Client: The target is a monooxygenase from Pontibacillus: MNETIQITAILTAKEGQKEALRTELERARDASVEEEGNLGYALYESSVENAFVLLETYKDEEALNAHINSDHYRSYRENTNDLLANREVHKLTLVEG

The starting minibinder is: QKLAEKLYRIFDRHQAKYGGNEAMAALIADMMALAEKYLKGEISAMKFMDLLSEAFKYRLEEVKKKGEDTPEIKKAIKSLNSNIAISLT

Predicted starting complex, target first:
Amino acid sequence: MNETIQITAILTAKEGQKEALRTELERARDASVEEEGNLGYALYESSVENAFVLLETYKDEEALNAHINSDHYRSYRENTNDLLANREVHKLTLVEG
Amino acid sequence: QKLAEKLYRIFDRHQAKYGGNEAMAALIADMMALAEKYLKGEISAMKFMDLLSEAFKYRLEEVKKKGEDTPEIKKAIKSLNSNIAISLT
């Protein structure tokens, strides 16, 4: 089996921009779930922080590269750049038990 | 400055592991030069991502034409590209 790629993105909105950020993240999710190599794209809202978390799974590096090179990814990055106070992204591997 | 440290850490790890491969060494050098221009403000983040994509695609094709496209090298080239791209602010 090819090793899946897990991405976690923590996206903190600028003051007053949480709803605009939510709209852009919903659009990004809707486009991303249509990608052949996407195995999951879940959008979560923090209960305390002015922030959202994306949990993304891609079947392999090729799938992740296709996502990064897509028009909708580039639009999402452009459209959220001015809405974000902070963007923290982690490319992860499972720590097996 | 944290971005610069993260980018150079990515380059160092790939160079240490895969730098013996000519295409990978060339890709790392190309991407480092582009990263320096980006960090100096000479190109935008979007232009940097576009140029990264061109270099990545060129080197993937290069290893295929030379018959050097092992699964490990292809994965390493793709991993370098994704690690750099997702790290941009």

Consultant: Every structure and outcome here is a computed prediction, and none has been tested in the laboratory.

Client: What happens with M46R+K78S in the binder?

Consultant: The pair is predicted to be neutral, so the starting design stays. R46 trades methionine's packing against target R74 for a salt bridge to target E78. S78 keeps the backbone hydrogen bond to target N65 but gives up lysine's contacts with target E61 and E62. Binder S79 and I86 also lose contacts, so gains and losses may cancel.

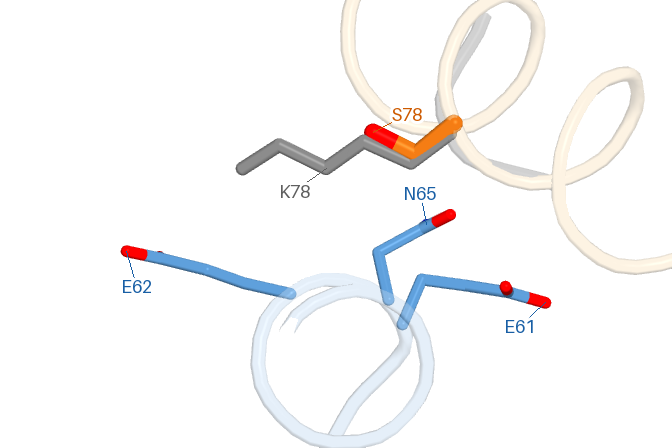
K78S is shown with the old side chain in gray, the new one in orange, and target E61, E62 and N65 in blue. The close-ups each come from a single predicted structure, whose polar contacts are dashed; the text goes by what most predictions agree on, which may be fewer bonds.

Client: How does I86M fare?

Consultant: Predicted affinity is about unchanged, and I86 stays. Methionine preserves the packing against target I68 and V89 and the backbone hydrogen bond to target R87, while touching target I7 instead of K91. Either hydrophobic side chain seems to suit this patch.

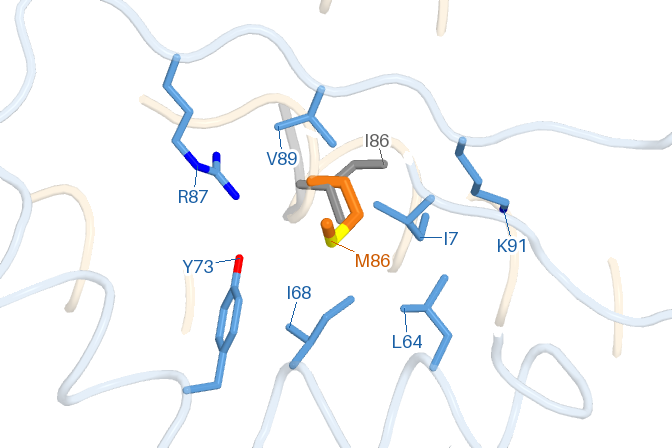
I86M is shown among target I7, I68, R87, V89 and K91.

Client: And S79I+S82H?

Consultant: That candidate is predicted to be strongly deleterious, with no reliable bound arrangement. Both serines, on the binder's fourth helix, originally hydrogen-bond to target K91, and S82 also bonds to target E61 and rests against L64. Lost hydroxyls or added bulk could be responsible.

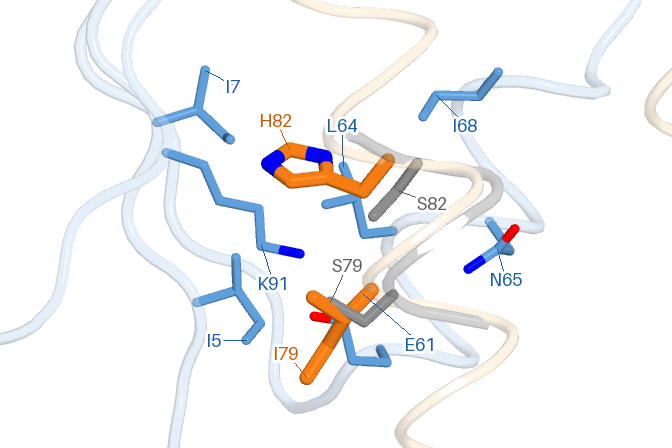
S79I+S82H is laid onto the earlier design's pose, near target E61, L64 and K91.

Client: What about M49L+I86H?

Consultant: Predicted affinity decreases sharply, and the binder's placement becomes uncertain. Beforehand, binder M49 lies against target Y73 and R74, and I86 against target I68, V89 and K91. A polar histidine may suit that largely hydrophobic patch poorly, though this candidate alone cannot separate the swaps.

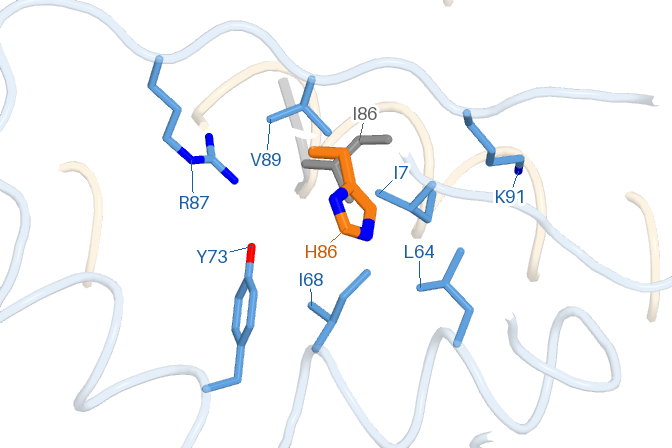
I86H is laid onto the earlier design's pose, beside target I68, V89 and K91.

Client: What does M46I+S79V do?

Consultant: The predicted effect is negative. Valine cannot make serine's side-chain hydrogen bond to target K91, and branched isoleucine may fit against target R74 differently from methionine. Without a dependable model of the complex, both explanations are tentative.

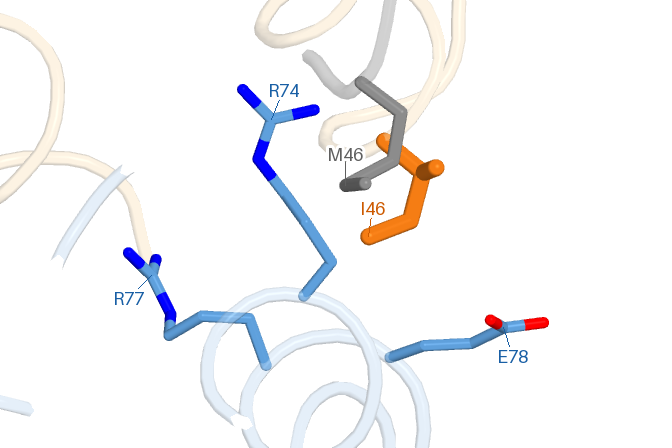
M46I is shown near target R74, R77 and E78.

Client: How about S82V alone?

Consultant: It is predicted to be strongly deleterious, leaving no clear binding geometry. Valine removes the hydroxyl that links target E61 and K91 and puts a branched group where serine meets target L64. This single swap suggests that position 82 needs to be small, polar or both.

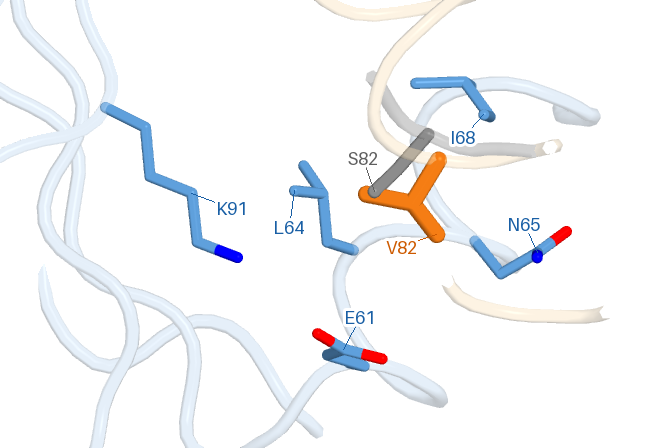
S82V is shown with target E61, L64 and K91.

Client: What comes of F56W+N81D?

Consultant: A large decrease in predicted affinity, with no trustworthy pose. Originally, binder F56 only grazes target N65 and N69, while binder N81 hydrogen-bonds to that same N65. Tryptophan adds bulk, and aspartate replaces a hydrogen-bond donor with a negative charge. Either might disturb this spot.

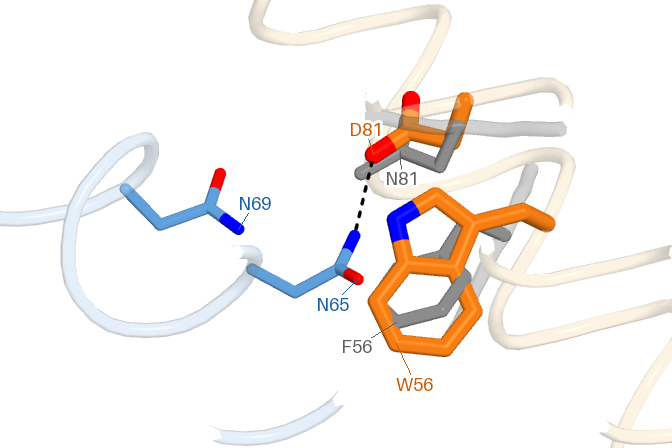
F56W+N81D is shown beside target N65 and N69.

Client: And L88K?

Consultant: The predicted effect is strongly negative, and the binder cannot be placed reliably. L88, in the binder's terminal loop, makes backbone hydrogen bonds to target R77 and R87. Lysine could make those too, so they don't explain the result. Its positive charge may be unwelcome near two arginines.

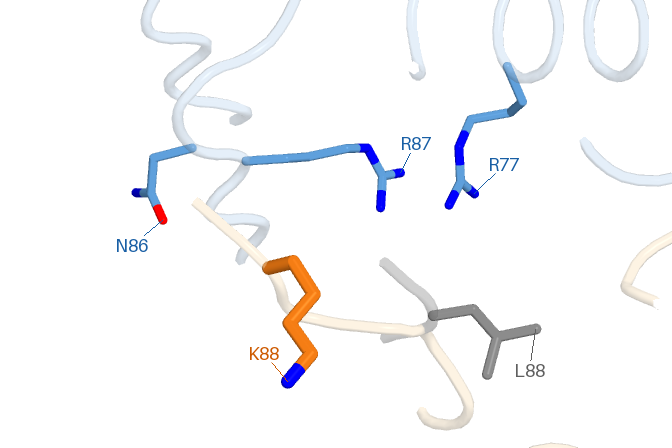
L88K is laid onto the earlier design's pose, near target R77, N86 and R87.

Client: How does M46N+N81T compare?

Consultant: It is predicted to be highly deleterious, and its contacts are unresolved. Asparagine shortens the side chain resting on target R74, while threonine may not reach target N65 as binder N81 does. Both candidates that alter N81 fare badly, but each carries a second swap.

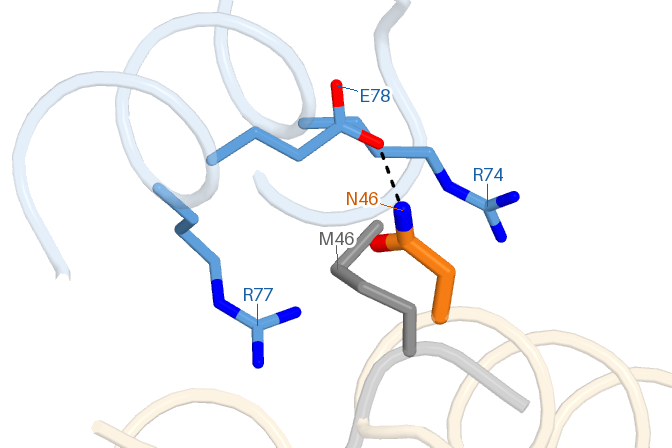
M46N is shown with target R74, R77 and E78.

Client: What about F56Y+S82Y?

Consultant: Predicted affinity decreases greatly, and no convincing complex emerges. Y56 adds a hydroxyl to a ring that only brushes the target, whereas Y82 puts a large ring where serine bonds to target E61 and K91. Crowding at 82 would fit the valine result, although Y56 may contribute.

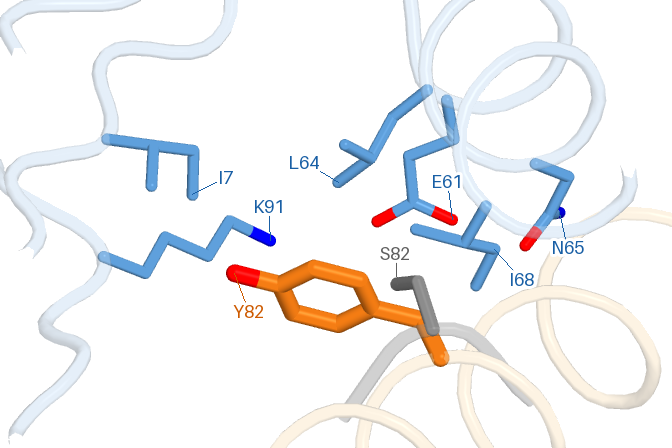
S82Y is shown among target E61, L64, I68 and K91.

Client: What does M49L do by itself?

Consultant: It is predicted to be neutral, so the start remains the best design so far. Leucine, on the binder's third helix, keeps the contact with target R74 and loses the one with Y73, apparently at little cost. That points to I86H as the likelier problem in the earlier pair.

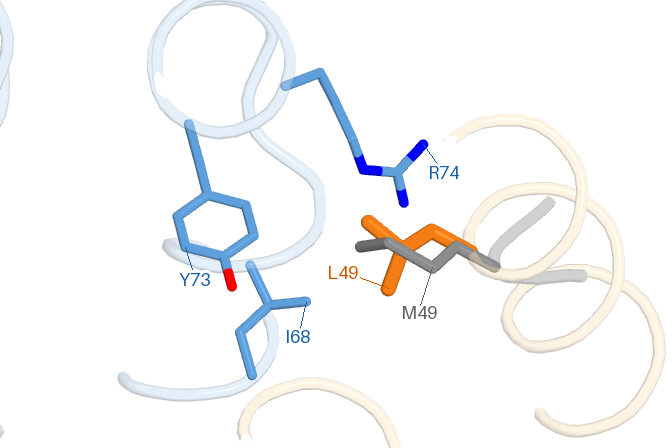
M49L is shown beside target I68, Y73 and R74.

Client: And M46W+T89W?

Consultant: The predicted effect is negative, with the bound position in doubt. Binder M46 originally leans on target R74, and the terminal T89 scarcely reaches the target's R77 and N81. Two bulky rings may be hard to accommodate, but the contacts don't single out either.

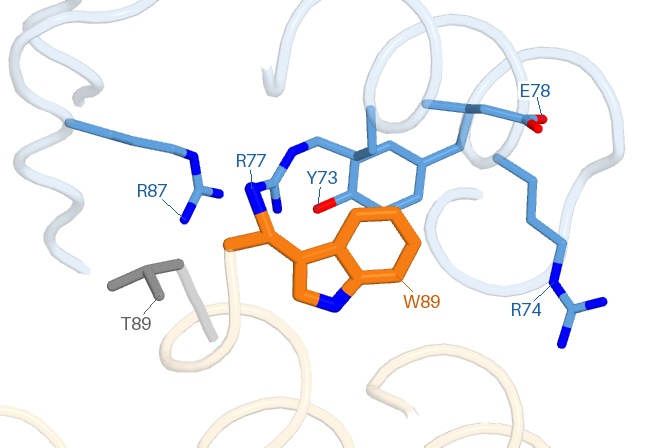
T89W is shown near target Y73, R77 and R87.

Client: What happens with K78Y+N83D?

Consultant: Predicted affinity increases greatly, making this the best design so far, and both swaps carry forward. Y78 gives up lysine's salt bridge to target E62 but lies across target E61, E62 and N65, keeping the backbone hydrogen bond to N65. D83 turns a hydrogen bond with target K91 into a salt bridge. Broader packing and charge pairing could both help, though their shares are unknown.

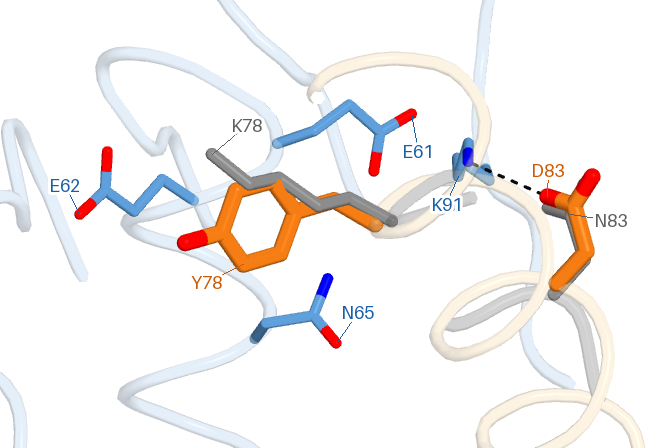
K78Y+N83D is shown with target E61, E62, N65 and K91.

Client: From there, how does K75Q+D83N fare?

Consultant: It is predicted to be deleterious and is dropped. Q75 sits against target E61, which lysine only skims, but N83 reduces the salt bridge with target K91 to a hydrogen bond. Binder S79 also loses its contacts with both target residues. This supports a negative charge at 83 without isolating its effect.

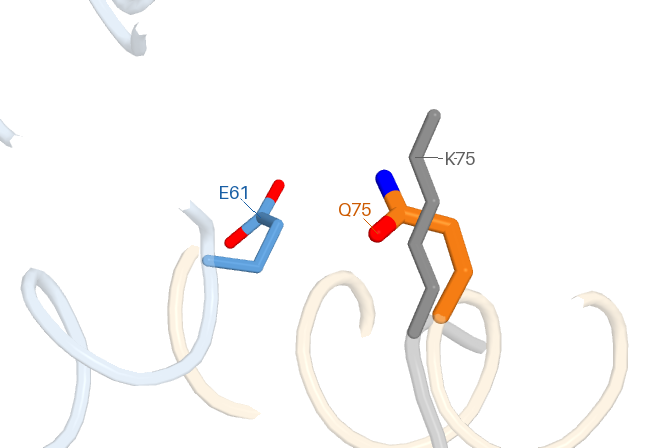
K75Q is shown beside target E61.

Client: What about M49G+Y78Q?

Consultant: The predicted effect is strongly negative. Glycine loses the packing against target Y73 and R74 and tends to destabilize helices. Q78 keeps the same target partners as tyrosine, though with less surface to offer. The lost contacts point toward position 49, but the missing ring could matter too.

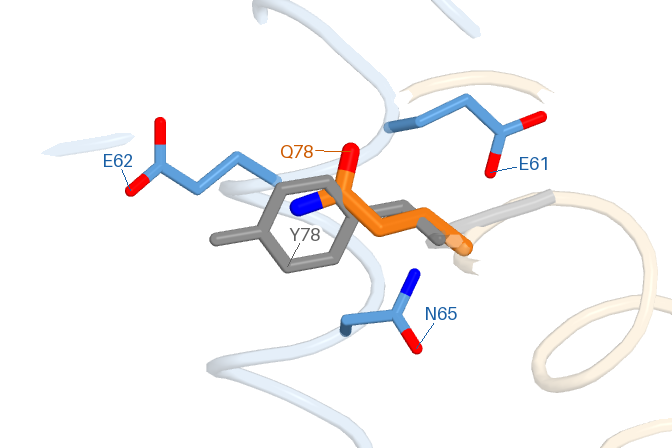
Y78Q is shown with target E61, E62 and N65.

Client: And M46N+M49L?

Consultant: This candidate is predicted to be neutral, and neither swap is kept. M46, which now rests on target E78, becomes an asparagine that hardly reaches target R74 or E78. L49 again holds target R74 without Y73. Position 46 seems tolerant here, which casts suspicion on N81T in the earlier pair, albeit in a different background.

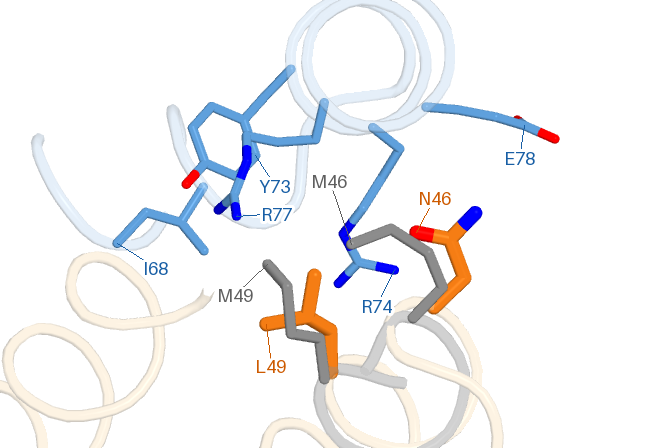
M46N+M49L is shown near target Y73, R74 and E78.

Client: What does Q1S+T89P do?

Consultant: It is predicted to be beneficial, and both swaps join the best design so far. Position 1 has no stable target contact before or after, and P89 keeps the backbone hydrogen bond that T89 now makes to target R77. The contacts don't explain the gain. Proline might stiffen the tail, but neither swap is examined alone.

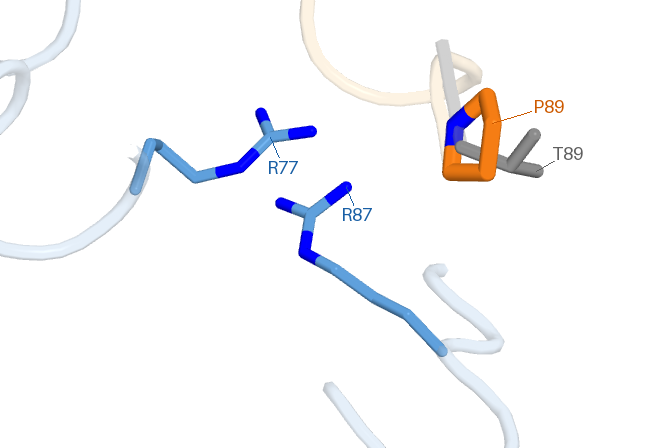
T89P is shown beside target R77 and R87.

Client: How about F56T?

Consultant: Predicted affinity increases, and the swap is kept. In the best design so far, F56 sits against target N65, whereas threonine makes only glancing contact. No new contact at this position accounts for the gain. Perhaps a smaller, polar side chain lets the neighboring helices settle better against this polar surface.

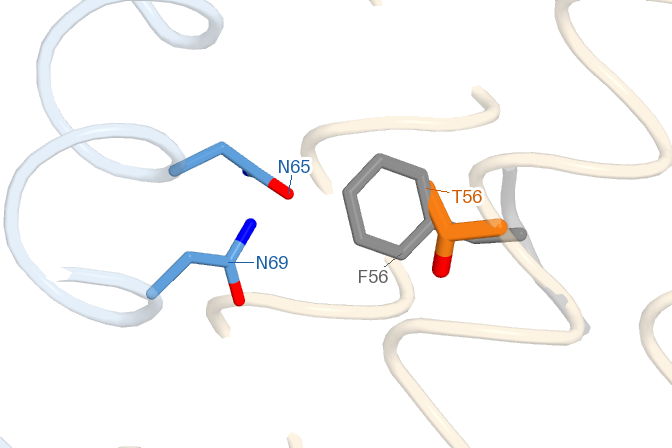
F56T is shown with target N65 and N69.

Client: Which design ranks highest overall?

Consultant: The one carrying Q1S+F56T+K78Y+N83D+T89P, with a confidently modelled interface and predicted affinity far above the start: SKLAEKLYRIFDRHQAKYGGNEAMAALIADMMALAEKYLKGEISAMKFMDLLSEATKYRLEEVKKKGEDTPEIKKAIYSLNSDIAISLP

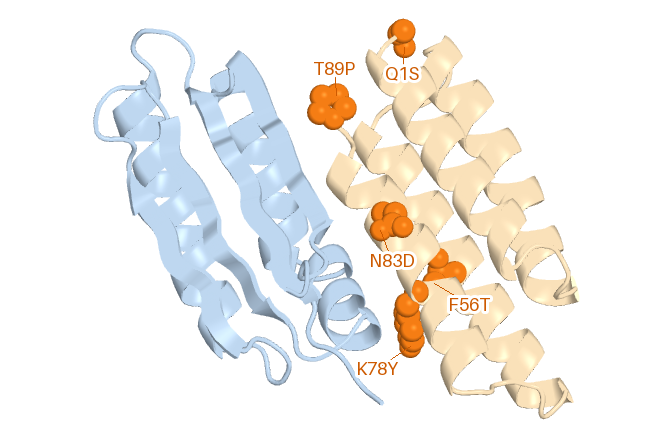
The whole final complex is shown with the target in pale blue, the binder in pale orange, and side chains that differ from the start as orange spheres.

Client: So what does this target want from a binder?

Consultant: The predictions favor an interface carried mainly by the binder's fourth helix. Small hydroxyl side chains at 79 and 82 hydrogen-bond to target E61 and K91, with the clearest evidence for S82. An aromatic residue at 78, lying over target E61, E62 and N65, is favored together with an acidic residue at 83 that pairs with target K91. Binder N81 offers an amide to target N65, and binder A85 rests on target I68. Position 86 suits a hydrophobic side chain, isoleucine or methionine, against target V89.

On the third helix, the predictions favor methionine or leucine at 49 against target R74, and threonine over phenylalanine at 56. Binder D50 forms a salt bridge with target R74, and S53 hydrogen-bonds to target N69 and R74, though neither is varied. The binder's tail holds target R77 and R87 through backbone hydrogen bonds, with leucine at 88 and proline at 89 in the top design.

The clearest things to avoid are valine at 82, probably anything bulkier there, and lysine at 88. Paired swaps also argue, less directly, against hydrophobic residues at 79, histidine at 86, glycine at 49 and replacing the binder's N81.